A leucine on one strand of the target lay at the centre of the site, where all three CDR loops of the starting nanobody met it. Around it were hydrophobic side chains, accessible backbone groups and several acidic residues. The target was a phosphohistidine phosphatase from Lishizhenia. All structures and binding outcomes described here came from computation, and none from measurement.

Target sequence: MKLFLLRHAKTQKPGKNQDDFDRDLMEKGIKQCALLSDYFSSKNYNIPTVHCSTAQRTQHTYARIKNSLSSHQLHLHNELYLPSRTEMLKFVWEQKGGDDMMIIGHNNGISDLAMYFLDEPLMLSTGGLVVLEFPFESWAECSKATALCFDLYLPQVV

Starting nanobody: QVQLQESGGGLVQAGGSLTLSCAVSGLTDSIKIMGWFRQAPGKEREFVAAIRRKSGSAYYTDSVKGRFTISRDNAKNTVFLQMNSLKPEDTAVYYCAARVLRGITPYYAAEAYDYWGQGTQVTVSS

Backbone model:
């Protein structure tokens, strides 16, 4: 059972009077999405479900990589907008079945969740992907230090 | 420093069972993950199974899932690989490995492991 944790790609600095929720990808972020798309195309991952934060930057990260992913269903979640590690852990426990899934979200919660499951220091950069593997068939069984790293990809824009 | 010694290898008929042991000595409390790898003649060393020392969470390559079981006895500093329903393609030298250094290198990569045993031969006849 694999959990794909993807931090959204690099965003613009906040504009005057711009809501954080509405911040969008900058040129570096668009290039990171292109690198992510190439990476997913090379890997042949099967990810039946994608859970994405409702923030503009996470949805636009998804939109730019979606064609490089295998056939999947997308679900948008307000509770994945800037959640704590504890809130993200509860979200994971509530997912039914044992199918592989992706979460597209935000630091620091997404990195804190990865560190919780791995029991290793990790801070995802923008557009960073970590793939965690669990020895379980249910998301409700996932707890501290019960994952191992299956893959790590940090896009580097030159 | 950590020292690893495998035992329990041998010749077994297809469909048979075998238990490998790995005796662990030295700074055993520093070990995070124990693993089993195997290498058939003319092939690269491949991942078989891993276990987290503290939690006992176990991970397997697909070809051995449901047939092999990794376990540990922390009081005796021993890691086991129970191999059931053995096939001729399971024939290999089996290596015990230990990860001590912190990091996130993928658990199936040989580079994730800091210490290695000498290996024990397993031969499965048809």
């Amino acid at each position: 059972m694999k959990l794909f944790l993807l931090r959204h790609a690099k965003t613009q600095k906040p504009g005057k009077n711009q809501d954080d929720f509405d911040r969008d990808l900058m040129e570096k972020g668009i290039k990171q999405c292109a690198l992510l798309s190439d990476y997913f195309s090379s890997k042949n991952y099967n990810i039946p479900t994608v859970h994405c934060s409702t923030a503009q930057r996470t949805q636009h990260t998804y939109a730019r990589i979606k064609n490089s992913l295998s056939s999947h269903q997308l679900h948008l979640h307000n509770e994945l907008y800037l959640p704590s590690r504890t809130e993200m852990l509860k979200f994971v426990w509530e997912q039914k079945g044992g199918d592989d899934m992706m979460i597209i979200g935000h630091n620091n919660g997404i990195s804190d969740l990865a560190m919780y499951f791995l029991d290793e220091p990790l801070m995802l950069s923008t557009g960073g992907l970590v793939v965690l593997e669990f020895p379980f068939e249910s998301w409700a069984e996932c707890s501290k230090a019960t994952a191992l790293c299956f893959d790590l990809y940090l896009p580097q824009v030159v | 420093q950590v020292q690893l010694q495998e035992s329990g290898g041998g010749l077994v008929q297809a469909g048979g069972s075998l238990t490998l042991s790995c005796a662990v000595s030295g700074l055993t409390d520093s070990i995070k993950i124990m693993g089993w790898f195997r290498q058939a003649p003319g092939k690269e060393r491949e991942f078989v199974a891993a276990i987290r020392r503290k939690s006992g969470s176990a991970y397997y390559t697909d070809s051995v899932k449901g047939r092999f079981t990794i376990s540990r006895d922390n009081a005796k500093n021993t890691v086991f690989l129970q191999m059931n329903s053995l096939k001729p393609e399971d024939t290999a030298v089996y290596y015990c490995a230990a990860r001590v250094l912190r990091g996130i290198t993928p658990y199936y990569a040989a580079e994730a492991y800091d210490y290695w045993g000498q290996g024990t031969q397993v031969t499965v006849s048809s």

Residues are numbered sequentially along each chain, without an antibody numbering scheme. Changes always refer to the binder. Each mutant was built from and compared with the reference, the best design up to that point.

## Mutant 1: R102Q, I104F, T105S, P106F

With R102Q, I104F, T105S and P106F in CDR3, the nanobody was predicted to bind far more weakly than the starting design, which remained the reference. Binder I104 had rested against target E120, L122 and L152, and P106 against target F150, while R102 and T105 only grazed the surface. The mutant could not be placed reliably. Two phenylalanines may have crowded the loop, but no single change could be blamed.

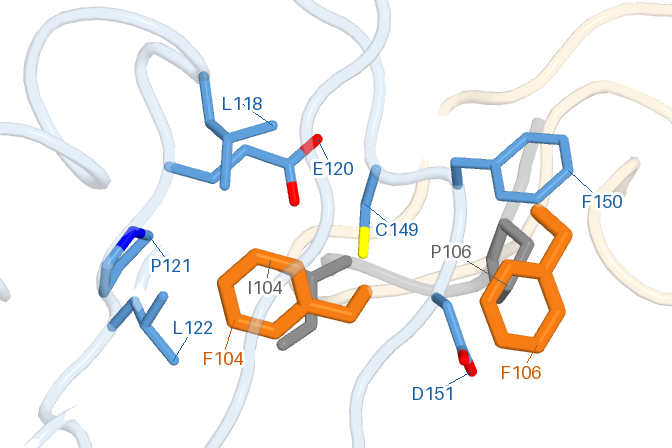
I104F and P106F near target E120, L122 and F150, with old side chains in gray, new ones in orange and target residues in blue. Each close-up shows one of several predicted models, with close polar atoms joined by dashes; only those that persist from model to model count as bonds in the text.

## Mutant 2: R52Y

R52Y, in CDR2, gave a much poorer predicted binder and was dropped. The arginine had hydrogen-bonded to the backbone of target L118, A145 and A147 and lain against A145 and L148. No dependable pose emerged with tyrosine, whose rigid ring may have fitted badly where a flexible chain had been.

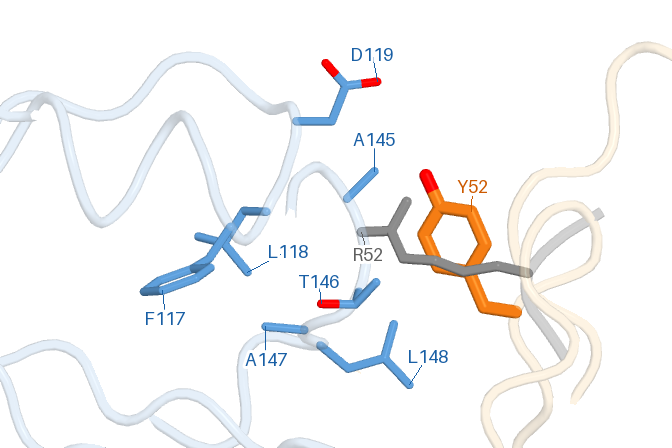
R52Y beside target L118, A145, A147 and L148.

## Mutant 3: I33G

The CDR1 change I33G was predicted to bind far worse and was not kept. Isoleucine had made a hydrophobic contact with target L148. Glycine offered no side chain to cover that leucine and may also have loosened the loop, though the complex was too uncertain to tell.

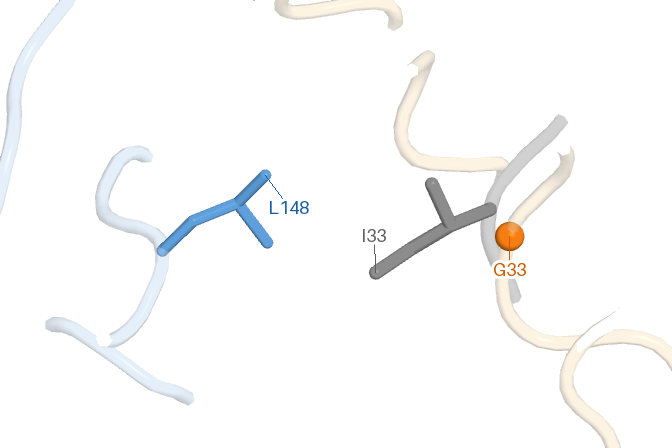
I33G beside target L148.

## Mutant 4: A58V, Y59I, G103A, Y108D

Combining A58V and Y59I in CDR2 with G103A and Y108D in CDR3 produced a weaker predicted binder, so the reference stood. Binder Y59 had lain against target P135 and L148 and hydrogen-bonded to the T146 backbone, which isoleucine's side chain cannot do. The G103 backbone had bonded to target E120, Y108 had engaged target F150, and A58 had only brushed target P135. Without a trustworthy pose, the effects could not be separated.

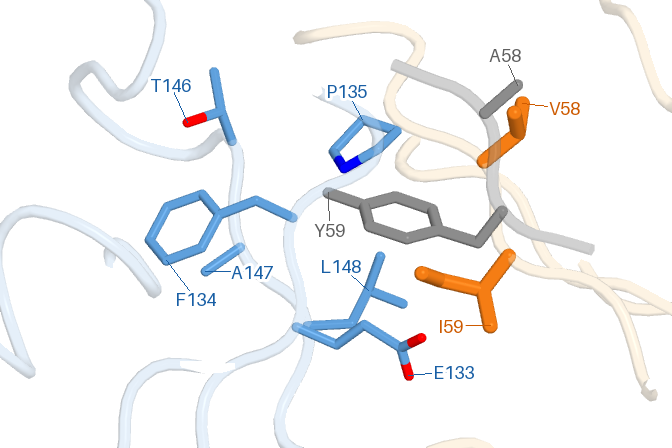
Y59I and A58V near target P135, T146 and L148.

## Mutant 5: Y107V

Y107V, in CDR3, was predicted to bind more weakly and was set aside. The tyrosine had hydrogen-bonded to target E133 and leaned on E133 and L148, while its backbone paired with that of C149. The mutant's placement was uncertain, but valine plausibly lacked both the reach and the hydroxyl for this position.

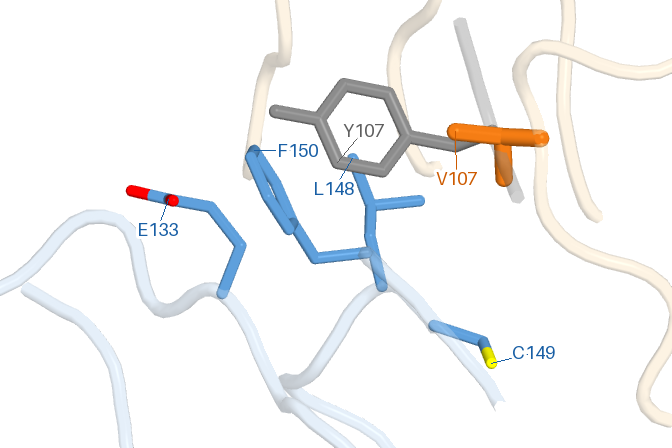
Y107V among target E133, L148, C149 and F150.

## Mutant 6: R52T

R52T was predicted to bind about as well as the reference and did not replace it. Threonine still touched target L148, but the arginine's hydrogen bonds disappeared, as did the backbone pairing of binder Y107 with target C149. The contacts did not explain why these losses cost so little.

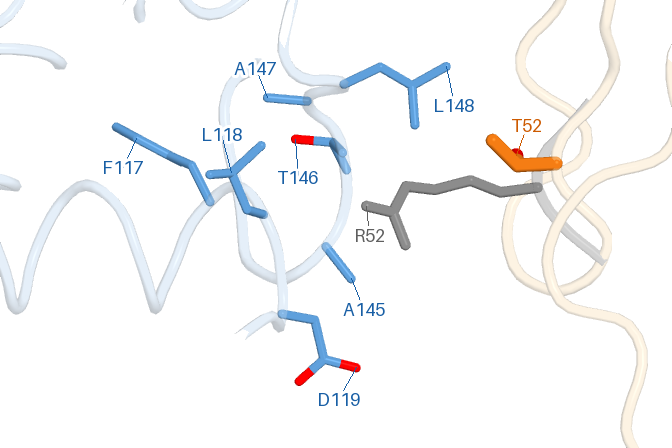
R52T near target L118, A145, A147 and L148.

## Mutant 7: Y108S

Predicted binding was essentially unchanged by Y108S, and the tyrosine stayed. Its ring had lain on target F150, with a hydrogen bond to that residue's backbone, whereas serine made no lasting contact. The tyrosine therefore seemed to contribute little overall.

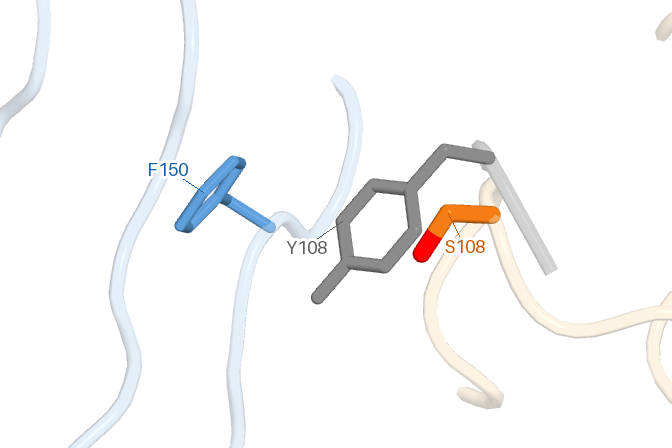
Y108S beside target F150.

## Mutant 8: R52S, R102S, Y107M, Y108R

The mutant carrying R52S, R102S, Y107M and Y108R was expected to be a much weaker binder and was discarded. It replaced the side chains that had bonded to the target's backbone at L118, A145, A147 and F150 and to its E133, along with the peripheral binder R102. No reliable complex was obtained, and the loss could not be assigned to any one change.

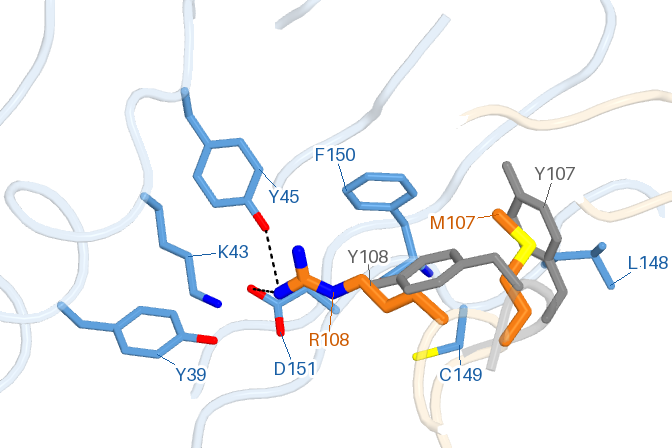
Y107M and Y108R with target L148, C149, F150 and D151, and nearby Y39, K43 and Y45.

## Mutant 9: P106V

P106V, in CDR3, made a far better predicted binder and became the reference. Proline and valine both sat against target F150, so the contacts did not account for the gain. Valine may have let the loop settle more comfortably against the strand.

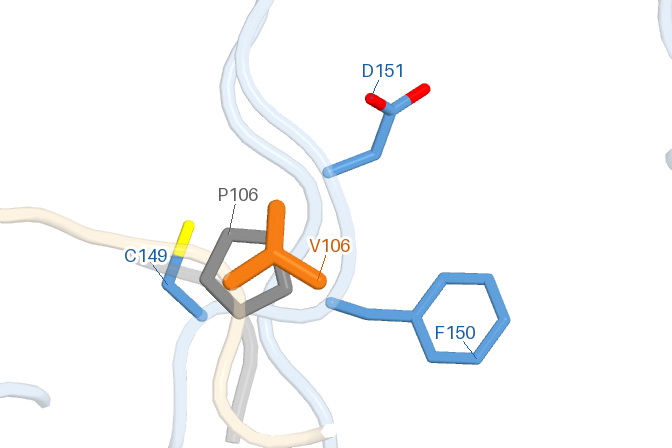
P106V beside target C149, F150 and D151.

## Mutant 10: I33M, S55D, R102Y, Y108A

Together, I33M, S55D, R102Y and Y108A were predicted to bind far worse, leaving the reference in place. Binder I33, S55 and R102 had made only glancing contact with target L148, A145 and E120/P121, respectively, and Y108 had engaged target F150. The pose became unreliable. Adding an acid and removing an arginine may have suited this acidic site poorly, but neither was tested alone.

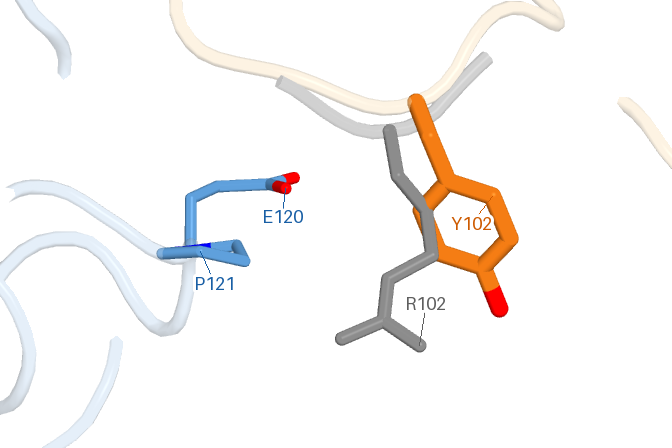
R102Y beside target E120 and P121.

## Mutant 11: K32R

K32R, in CDR1, was predicted to bind more tightly and was carried forward. Lysine had formed a salt bridge with target E120. Arginine kept it, added one with target D119 and hydrogen-bonded to the D119 backbone. Its broad guanidinium group probably served the adjacent acids better than a single amine could.

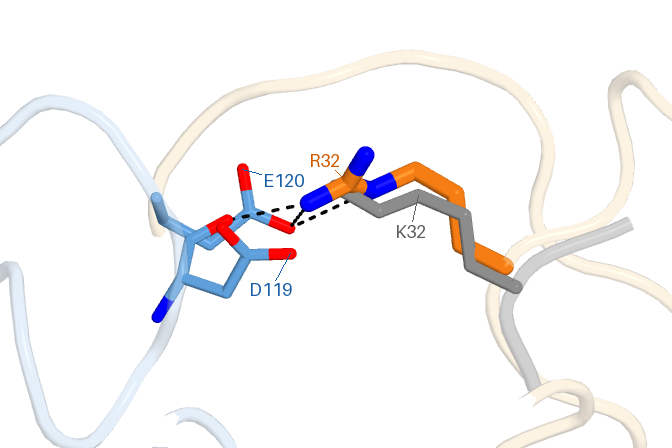
K32R beside target D119 and E120.

## Mutant 12: R52G

With R52G, the design was expected to be a far weaker binder, and arginine was retained. Glycine held no stable contact with the target. Elsewhere in CDR2, K54 gained a salt bridge with target D119, and S55 and S57 met target T146 and P135, without making up the loss. Since threonine had been tolerated on an earlier reference, losing the contact with target L148 may have mattered more than losing the hydrogen bonds.

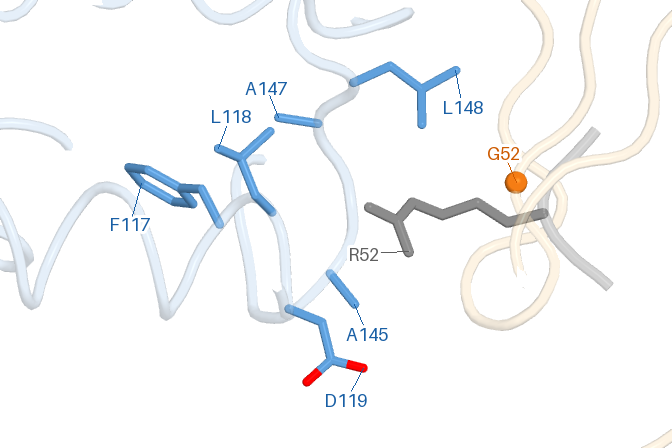
R52G near target L118, A145, A147 and L148.

## Mutant 13: Y108R

Y108R on its own gave a better predicted binder, which became the reference. Arginine gave up the hydrogen bond to the target F150 backbone but still lay against that residue and formed a salt bridge with target E133, the likely source of the gain. Binder Y59 also reached target E133, V106 shifted from target F150 to D151, and I104 left target E120. The same change had appeared in mutant 8, where its companions or the earlier background may have masked its value.

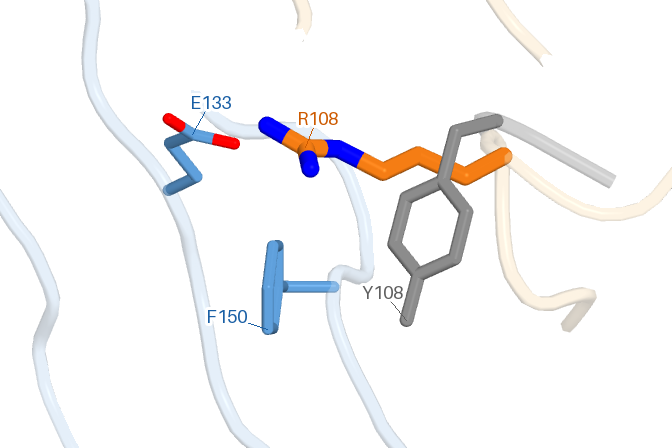
Y108R beside target E133 and F150.

## Mutant 14: Y107W

Y107W was predicted to bind much worse and was not adopted. Tryptophan still touched target L148 and C149 and hydrogen-bonded to the C149 backbone, but the E133 hydrogen bond, the F150 contact and the backbone-to-backbone pairing were gone. Binder I104 gained contact with target L118 and E120, while R102 lost its bond to the target D119 backbone. Together with the valine result, this suggested that the position needed tyrosine's particular shape and hydroxyl.

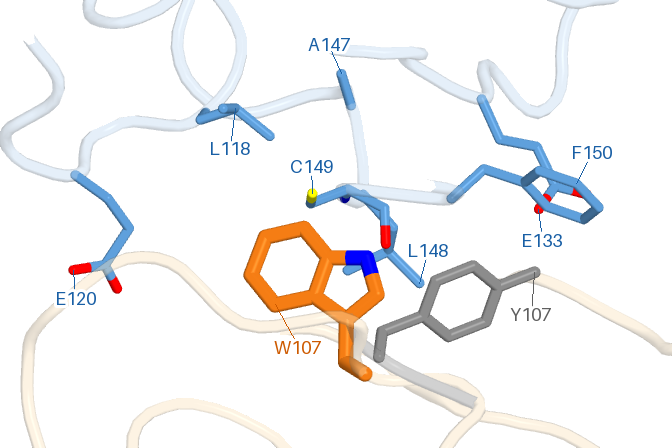
Y107W among target E133, L148, C149 and F150.

## Mutant 15: S55N, S57L, I104V, V106P

The combination of S55N, S57L, I104V and V106P was expected to be a stronger binder and took over as the reference. In CDR2, N55 hydrogen-bonded to the target A145 backbone, where serine had made no regular contact. L57 covered target P135, F136 and T146, a largely nonpolar patch that serine had only skimmed at P135.

In CDR3, V104 kept target L122 and C149 and traded L152 for L118, while the restored P106 touched target D151 as valine had. Binder R102 gained a salt bridge with target E120, and Y59 lost its contact with target E133. The broader CDR2 contact was a plausible cause, but no change was isolated, and the earlier benefit of V106 made the return to proline hard to interpret.

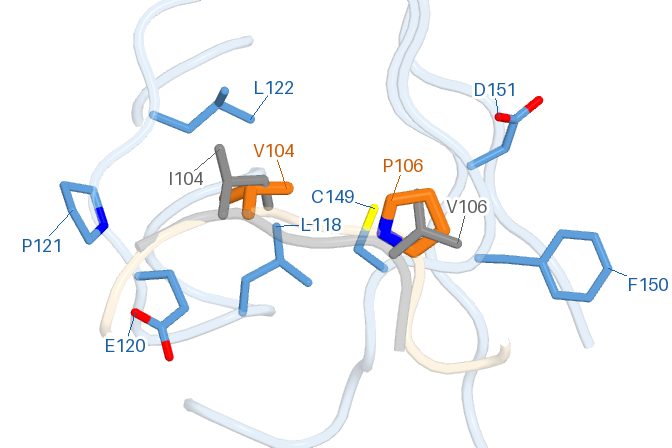
I104V and V106P near target L118, L122, C149 and D151.

## Mutant 16: L57R, G103M, Y107L, R108T

A far poorer predicted binder resulted from L57R, G103M, Y107L and R108T, and the reference held. These changes put a charge at the target P135/F136 patch, added bulk where the binder backbone had bonded to target E120, and removed the hydroxyl and the positive charge that had engaged target E133. Any of them might have contributed, and no credible pose was available to distinguish them.

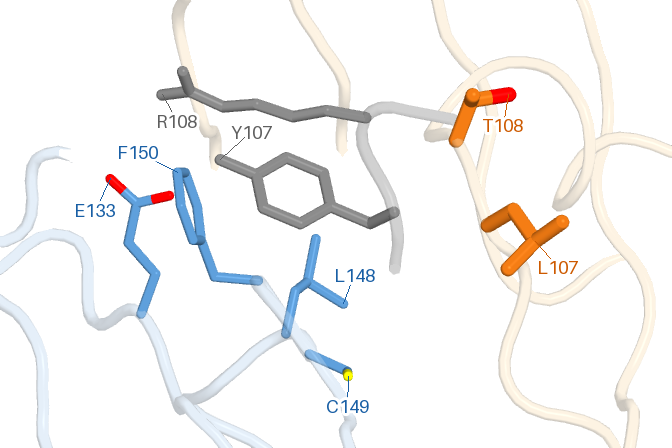
Y107L and R108T, overlaid on the reference's pose, near target E133, L148, C149 and F150.

## Mutant 17: R52K

R52K was predicted to bind neither better nor worse to any clear degree, so arginine stayed. Lysine preserved the hydrogen bonds to the backbone of target L118, A145 and A147 and the contact with L148, though not the packing against A145. The salt bridge from binder R32 to target D119 was lost, as were the bonds from R102 to target D119 and E120, at little apparent cost.

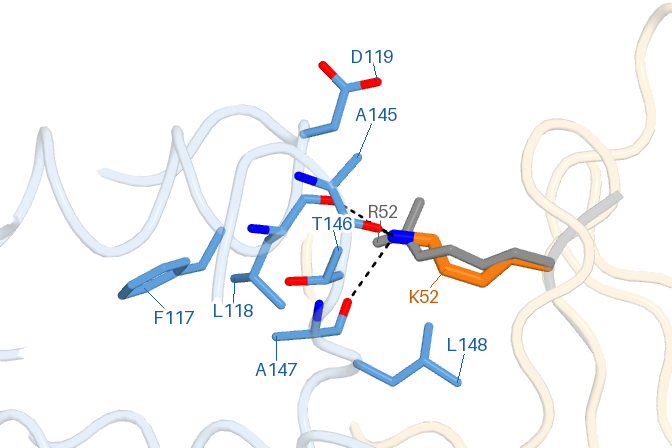
R52K near target L118, A145, A147 and L148.

## The final design

Mutant 15 was the best design overall. It differed from the start by K32R, S55N, S57L, I104V and Y108R, was predicted to bind far more tightly, and had a confidently modelled interface.

Final nanobody: QVQLQESGGGLVQAGGSLTLSCAVSGLTDSIRIMGWFRQAPGKEREFVAAIRRKNGLAYYTDSVKGRFTISRDNAKNTVFLQMNSLKPEDTAVYYCAARVLRGVTPYRAAEAYDYWGQGTQVTVSS

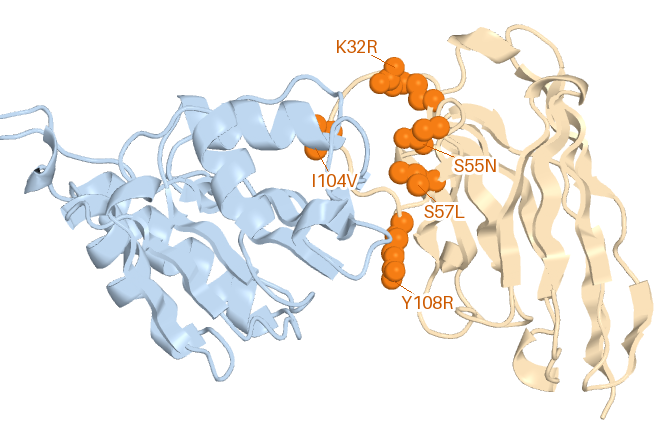
The whole final complex, with the target in pale blue, the binder in pale orange and side chains that differ from the start as orange spheres.

## What the target wanted

The predictions favored covering target L148 with binder I33, R52, Y59 and Y107. Tyrosine was preferred at 107, where it bonded to target E133 and paired with the C149 backbone. Position 52 accepted arginine, lysine or threonine, all of which reached target L148.

Around that centre, the predictions favored arginine at binder 32, facing target D119 and E120, and at 108, facing target E133. Binder R102 and the G103 backbone also engaged target E120. Asparagine at 55, leucine at 57 and valine at 104 were favored only as part of a group. At 106, valine helped on its own, although the best design carried proline.

The clearest changes to avoid, on these predictions, were glycine at binder 33 or 52, tyrosine at 52, and valine or tryptophan at 107.